Mutations in a nanobody against an archaeal nascent polypeptide-associated complex protein

The target is the nascent polypeptide-associated complex protein from Archaea: MSKRFAGIKGLSGREALRLMQKMGVGVEELNNVEKVEIKMGPRKIIIENPKVAAIKLQGQIMYQITGGEIKEEEEKLEEQKETVLEEDVKLVAEQAGVSLEEARKALETSGGDLAQAILSLKEKK

The starting nanobody, numbered sequentially along its chain, is: DVQLQESGGGLVQAGGSLRLSCAASGSISSMREVGWWRQAPGKEREFVARIHSGGGPRLADSVKGRFTISIDSAENTLALQMNRLKPEDTAVYYCFAVSGALYWGQGTQVTVSS

Modelled complex:
Amino acid sequence: MSKRFAGIKGLSGREALRLMQKMGVGVEELNNVEKVEIKMGPRKIIIENPKVAAIKLQGQIMYQITGGEIKEEEEKLEEQKETVLEEDVKLVAEQAGVSLEEARKALETSGGDLAQAILSLKEKK
Amino acid sequence: DVQLQESGGGLVQAGGSLRLSCAASGSISSMREVGWWRQAPGKEREFVARIHSGGGPRLADSVKGRFTISIDSAENTLALQMNRLKPEDTAVYYCFAVSGALYWGQGTQVTVSS
Repeated sequence: MSKRFAGIKGLSGREALRLMQKMGVGVEELNNVEKVEIKMGPRKIIIENPKVAAIKLQGQIMYQITGGEIKEEEEKLEEQKETVLEEDVKLVAEQAGVSLEEARKALETSGGDLAQAILSLKEKK
Repeated sequence: DVQLQESGGGLVQAGGSLRLSCAASGSISSMREVGWWRQAPGKEREFVARIHSGGGPRLADSVKGRFTISIDSAENTLALQMNRLKPEDTAVYYCFAVSGALYWGQGTQVTVSS
């Protein structure tokens, strides 16, 4: 059922860690951990302000993560508003053979999309 | 020059799904912009989706909520996941990349039957 360290009957997670340390298991509490991220392909678990202990046993290391605020995120490529970047204006102007002002206007019209800006300017030739 | 090659097109019934992939000769994650346009017979090319290196993705309103665009850095491919396909999505889909210049793939046919 539970393989979590905090699942030991009758013991808190901290009490269990102290007991393991007395039994010769290497235990190190990691202080001031702000965030743990677990990325699982397109999914991500974010645990803010957890308590983390590193447990060493026979050359293997395990991490016990306790508490914290848990959030799950699925990688969604949300639409983001983009500002017109000066590097992009120069690229569009060079590729379309137009002035910087014409390139800037095309990028503003396209909402920052380089391909759309370049195509719109070339097709107007 | 950047070479782009699309794959994953085909025939699917309405409501179905397809996943398009685009392989590139250069590193996709380093390109300024990558994405997809499409062209139905007798129509002008239409924007579908893109990822800009300084921002996130943008999708056309007609496909928002149904299509997802992503980059697989390990495989160096750009993907377009197309769900709940409609006959109106029938087109040749072109991968594009902007890396110093604008480059296009040869296109892959997607046909959605009713």

All structures and changes in binding described here are predicted by a computational model, and none is measured.

The first variant carries Arg58Val, in the binder's CDR2, and is predicted to weaken binding relative to the starting design. Arg58 forms a salt bridge with target Asp113 and a hydrogen bond with target Gln116. Valine is short and nonpolar and can make neither, and the model no longer places the binder with confidence. The starting design remains the current lead.

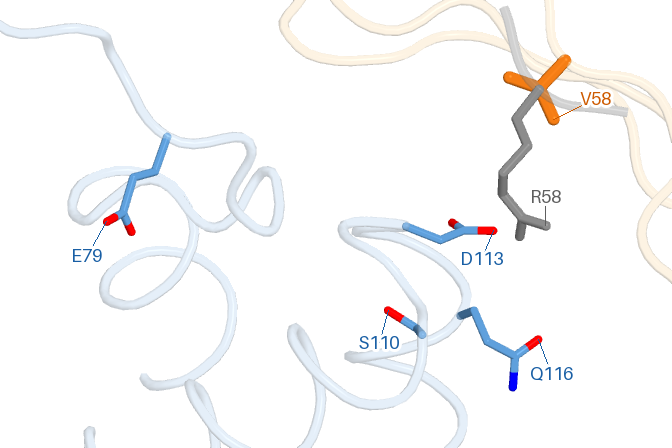
Arg58Val near target Asp113 and Gln116, with the old side chain in gray, the new one in orange and target residues in blue, as in all the close-ups. The close-ups each come from a single predicted structure, whose polar contacts are dashed; some don't hold up in repeat predictions, and the text doesn't count them.

With Arg58Tyr, the predicted effect is negative. Tyrosine packs against target Glu79 in place of arginine's contacts with Asp113 and Gln116, and binder Glu33 stops packing against Asp113. A large neutral ring apparently cannot make up for the missing charge pair.

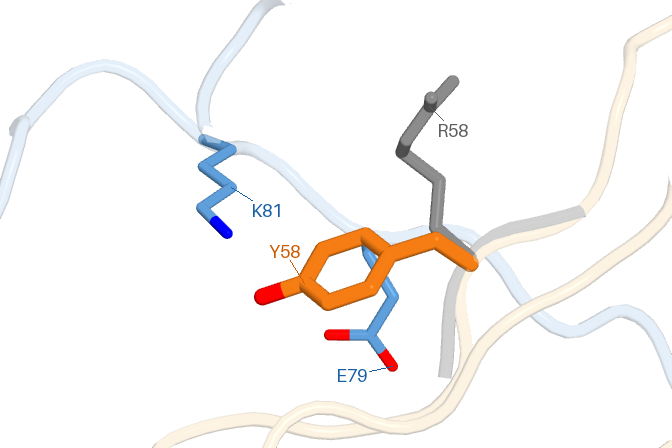
Arg58Tyr with target Glu79 and Lys81, the old binder laid onto the new pose.

Gly56Pro, also in CDR2, is computed to be unfavorable. Neither residue keeps a steady contact with the target, so contacts at this position do not explain the result. The binder's pose does shift. Proline restricts the backbone far more than glycine, and it may disturb the loop's shape.

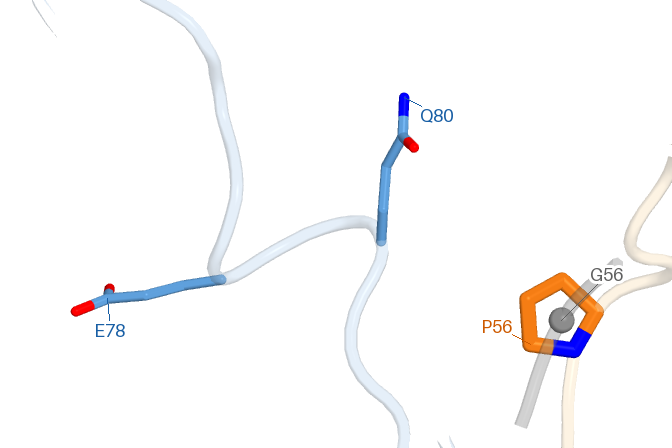
Gly56Pro with target Glu78 and Gln80.

Glu33Asp, in CDR1, is predicted to weaken binding greatly. Binder Glu33 packs against target Asp113 and Leu114 and hydrogen-bonds to the backbone of Leu114 and Ala115. With aspartate, no reliable pose emerges. The charge is unchanged but the side chain is one methylene shorter, which suggests that the carboxylate needs glutamate's full length to reach those backbone NH groups.

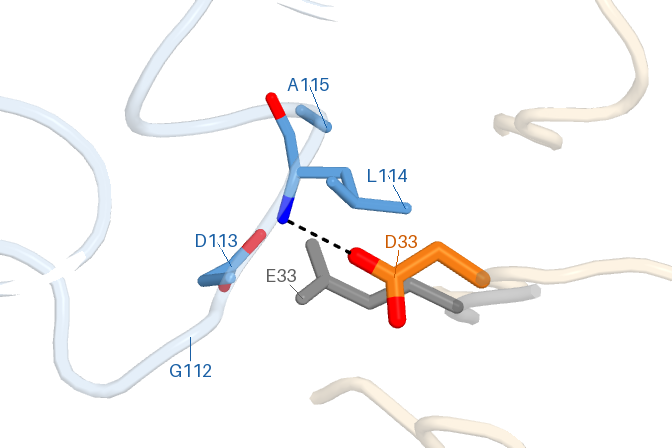
Glu33Asp with target Asp113, Leu114 and Ala115.

For His52Tyr, in CDR2, the predicted effect is negative. Binder His52 hydrogen-bonds to target Asp88 and packs against Leu114. Tyrosine keeps a bond to Asp88 and adds packing and hydrogen bonding with target Lys81, but gives up Leu114. Binder Glu33 also loses its packing on Asp113 and its bond to the Ala115 backbone. The larger ring seems to gain its new partner at the expense of more valuable contacts.

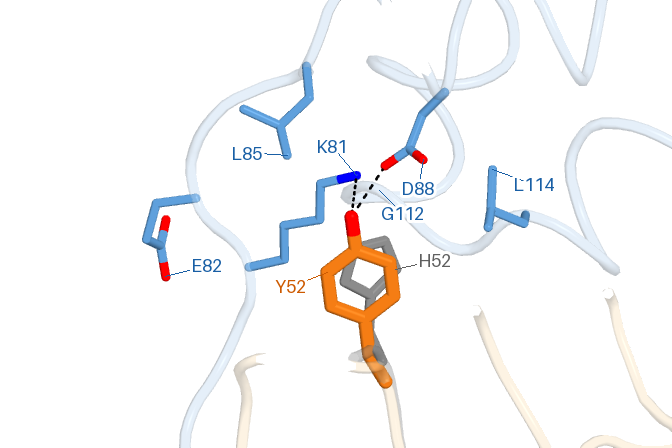
His52Tyr with target Lys81, Asp88 and Leu114.

Arg58His is computed to be unfavorable. Histidine can donate a hydrogen bond, but it is shorter than arginine and mostly uncharged at neutral pH, making it a poor substitute opposite target Asp113. The placement of this variant is uncertain.

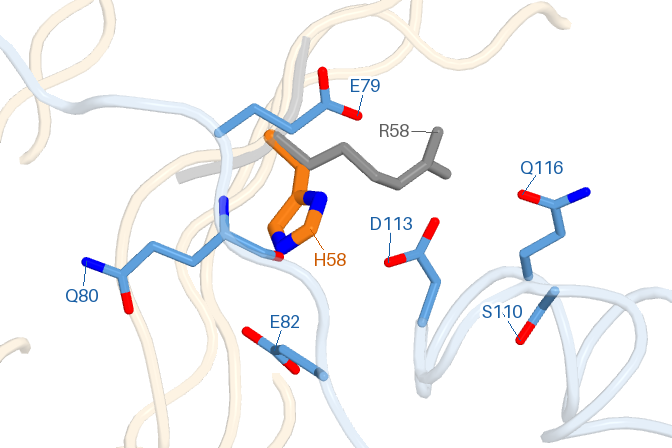
Arg58His with target Asp113 and Gln116, the variant laid onto the earlier design's pose.

Leu102Ala, in CDR3, has a strongly negative predicted effect. Binder Leu102 rests against Ala115, Ile118 and Leu119, a nonpolar patch on a target helix. With only alanine's methyl group there, the model cannot settle on a binding arrangement. The likely reason is that leucine's bulk is needed to cover this patch and shield it from water.

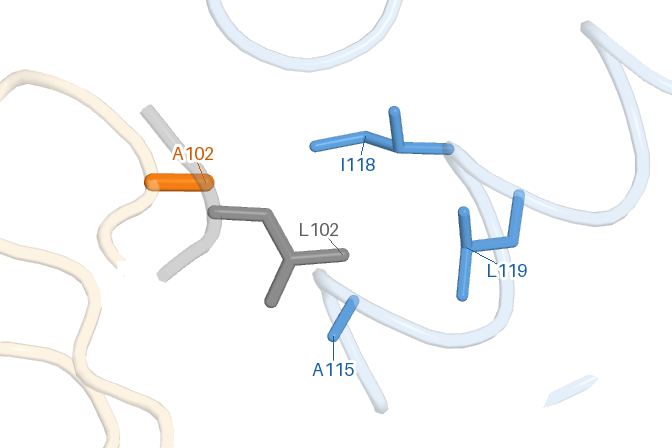
Leu102Ala with target Ala115, Ile118 and Leu119.

Glu33Arg is computed to be highly unfavorable. Binder Glu33 lies close to target Asp113, a like charge, so reversing its sign might seem helpful. Yet arginine cannot accept hydrogen bonds from the backbone of target Leu114 and Ala115, and the predicted pose becomes unreliable. Those bonds appear to matter more than the nearby repulsion.

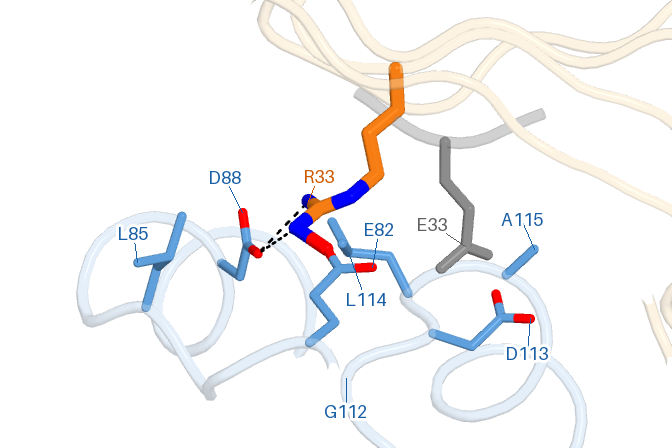
Glu33Arg with target Asp113, Leu114 and Ala115.

Arg58Asn is predicted to weaken binding. Asparagine is polar, but has neither the reach nor the charge that arginine brings to target Asp113 and Gln116. The model is unsure where this binder sits.

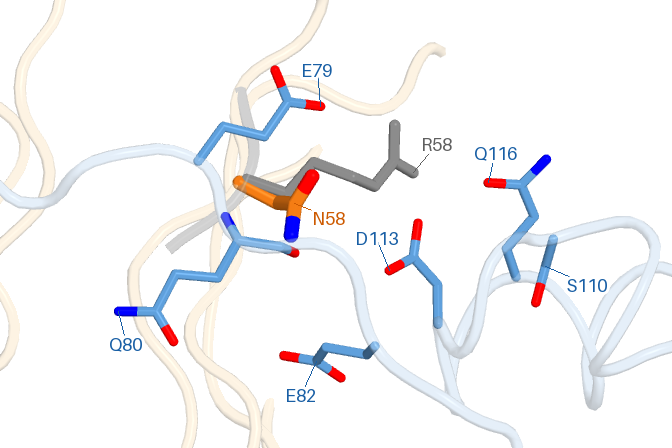
Arg58Asn with target Asp113 and Gln116, the variant laid onto the earlier design's pose.

The predicted effect of Glu33Lys is strongly negative. Lysine, like arginine, offers donors where the backbone of target Leu114 and Ala115 calls for an acceptor, and no dependable pose is found. Taken with the aspartate and arginine variants, this suggests that both the chemistry and the length of glutamate matter. The starting design is still the current lead.

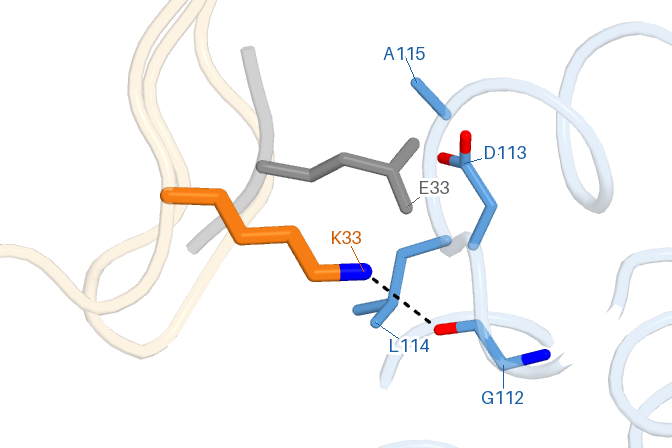
Glu33Lys with target Asp113, Leu114 and Ala115.

Gly54Arg, in CDR2, is predicted to strengthen binding. Glycine has no lasting contact with the target, whereas arginine packs against Leu85 in a target loop. The hydrocarbon stretch of an arginine side chain can lie along a nonpolar residue, and its charge suits this acidic region, so both may contribute. This variant becomes the current lead.

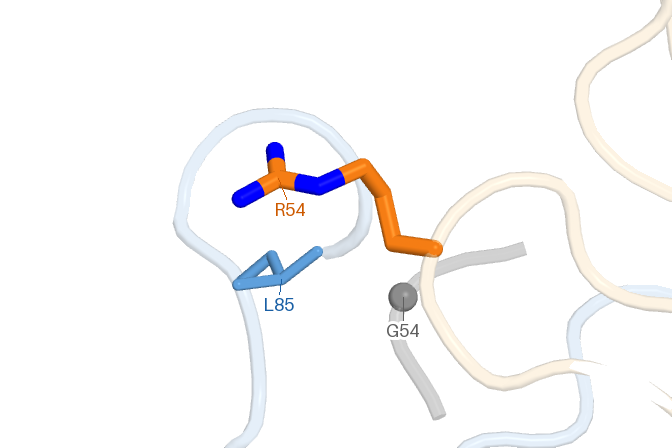
Gly54Arg with target Leu85.

Arg58Leu, made on the new lead, is computed to be very unfavorable. In this background, binder Arg58 still forms its salt bridge with target Asp113. Leucine offers only hydrocarbon to that carboxylate, and the complex can no longer be modelled with confidence. Arg58 stays.

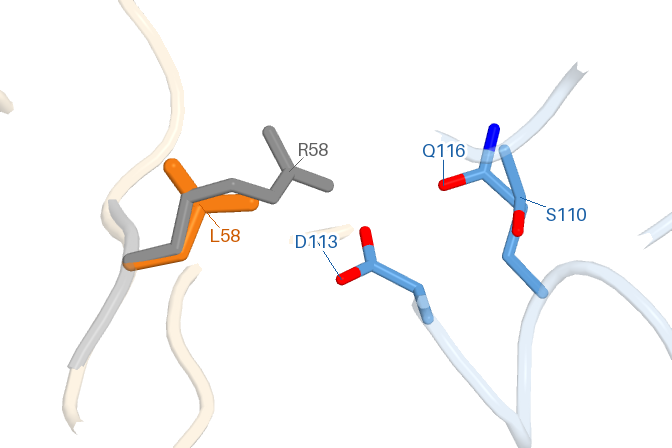
Arg58Leu with target Asp113 and Gln116, the variant laid onto the earlier design's pose.

For Gly55Leu, in CDR2, the predicted effect is positive. Glycine only grazes target Glu82, while leucine packs against target Thr83 and Gly112. Binder Arg50 loses a salt bridge that it makes with Glu82 in the Gly54Arg design, but the added packing seems to outweigh that loss. The current lead now carries both Gly54Arg and Gly55Leu.

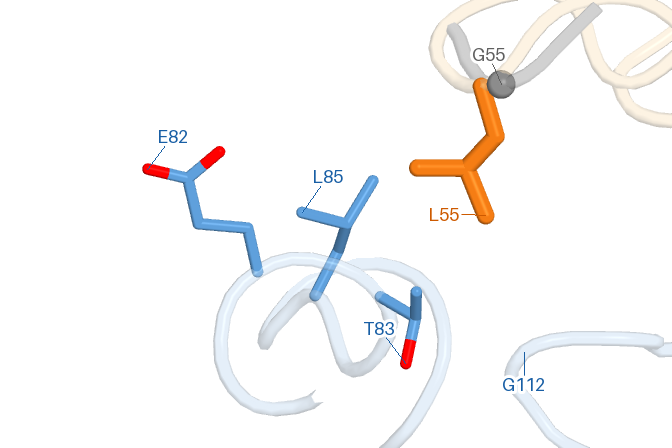
Gly55Leu with target Glu82, Thr83 and Gly112.

Arg50Tyr, in CDR2, is predicted to weaken binding sharply. Binder Arg50 forms a salt bridge with target Asp113, which tyrosine can only pack against. The change spreads through the binder: Arg58 loses its own bridge to Asp113, Glu33 stops packing on that residue, and Leu55 trades target Gly112 for Leu85. Arg50 therefore seems to help organize the contacts around Asp113, and it is retained.

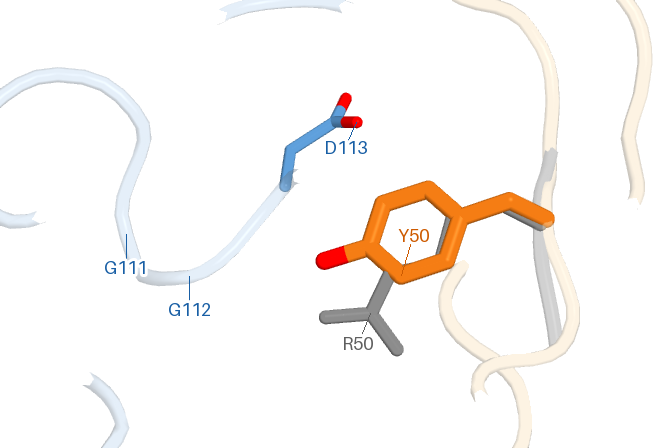
Arg50Tyr with target Gly112 and Asp113.

Arg58Leu, now in the lead that includes Leu55, has a large negative predicted effect. Leucine makes no sustained contact with the target, and the salt bridge to Asp113 is gone. Binder Arg50 also loses its bridge to Asp113, and His52 no longer packs on target Leu114, although Leu55 gains contact with target Leu85. Replacing either arginine thus disrupts the other's bridge, which suggests that they work as a pair.

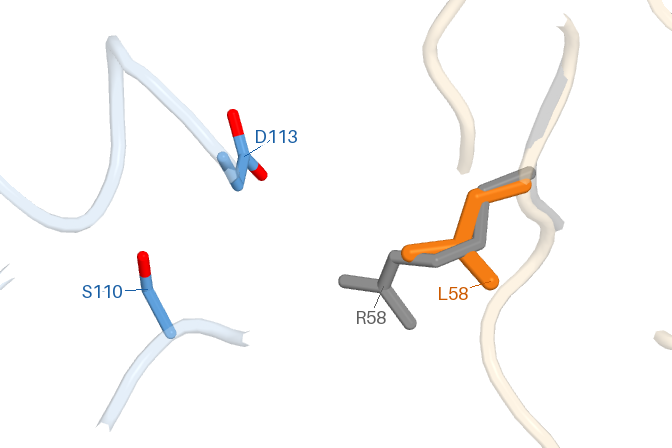
Arg58Leu with target Ser110 and Asp113.

Ala101Pro, in CDR3, is computed to be about neutral. Alanine just brushes target Gln95, and proline packs against it. However, binder Gly100 loses its backbone hydrogen bond to Gln95, and Leu102 loses contact with target Ile118, perhaps because proline constrains the loop. Gain and losses appear to cancel, and the current lead is unchanged.

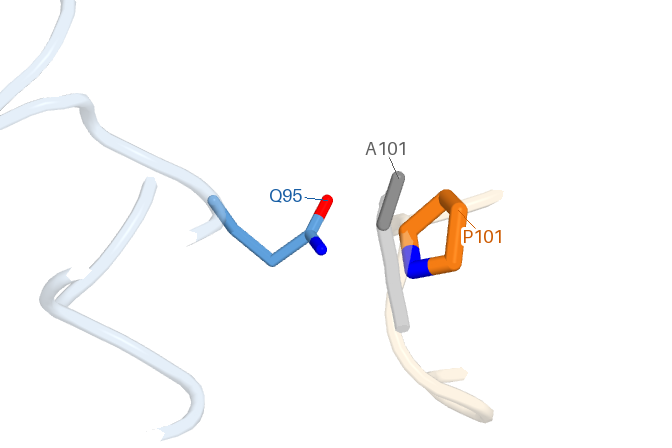
Ala101Pro with target Gln95.

In the same lead, Arg58Asn is computed to be unfavorable. Asparagine makes only marginal contact with target Asp113, where arginine forms a salt bridge. As in the starting background, a short neutral amide seems unable to do the job of a long, charged side chain.

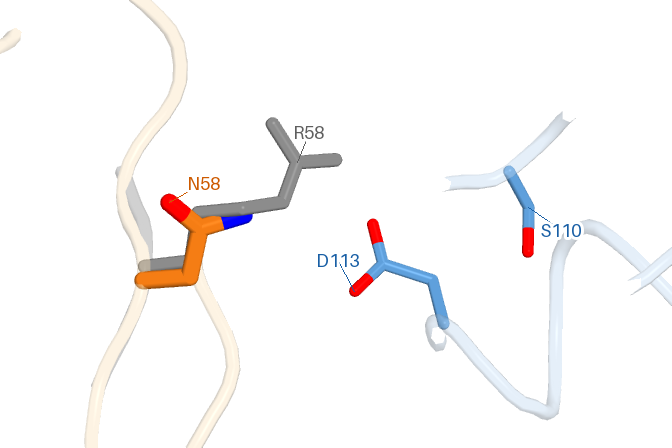
Arg58Asn with target Ser110 and Asp113.

Ala101Lys is predicted to leave binding essentially unchanged. Lysine packs against target Gln95, which alanine scarcely reaches, but the added contact brings no evident benefit. As with proline, closer packing on this polar residue is not enough to improve the design, and Ala101 stays.

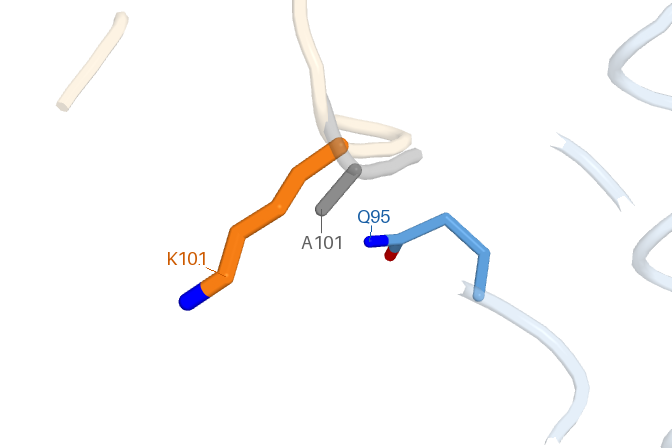
Ala101Lys with target Gln95.

The best design overall carries Gly54Arg and Gly55Leu. It is predicted to bind far more strongly than the starting nanobody, although confidence in its modelled interface is only moderate. Its sequence is: DVQLQESGGGLVQAGGSLRLSCAASGSISSMREVGWWRQAPGKEREFVARIHSRLGPRLADSVKGRFTISIDSAENTLALQMNRLKPEDTAVYYCFAVSGALYWGQGTQVTVSS

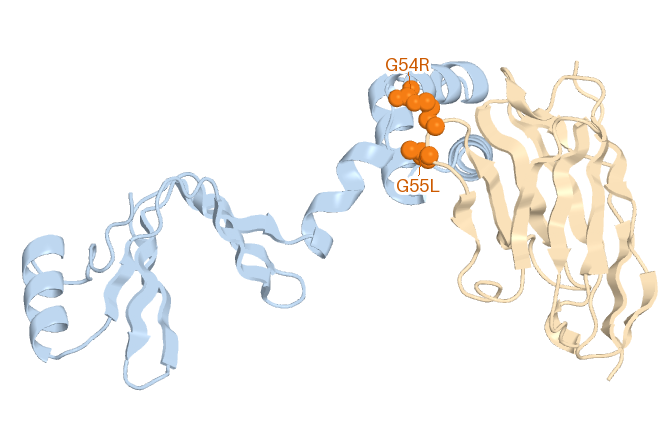
The final complex, with the target in pale blue, the binder in pale orange and the side chains introduced by Gly54Arg and Gly55Leu as orange spheres.

The predictions favor a binder built around target Asp113, Leu114 and Ala115. Binder positions 50 and 58 call for long, positively charged side chains facing Asp113, and every tested replacement of either arginine is computed to be unfavorable. Position 33 calls for glutamate, which reaches the backbone of Leu114 and Ala115 despite the like charge nearby. At position 52, the compact histidine contacts both target Asp88 and Leu114 and is preferred to tyrosine.

The target's nonpolar surface calls for hydrophobic bulk, with binder Leu102 covering Ala115, Ile118 and Leu119. Binder Trp37, Phe96, Val98 and Trp104 add packing on the same helix, and Arg32 pairs with target Glu87 and Asp88, though these positions are untested. The predicted gains come from giving side chains to CDR2 glycines with little or no target contact: Arg54 packs on target Leu85 and, in the final model, forms a salt bridge with Glu87, while Leu55 packs on target Thr83 and Gly112.

The predictions argue against neutral replacements for the arginines facing Asp113, shortening or reversing the charge of binder Glu33, trimming Leu102 to alanine, and placing proline at position 56. Position 101 tolerates proline or lysine, but neither offers a predicted advantage.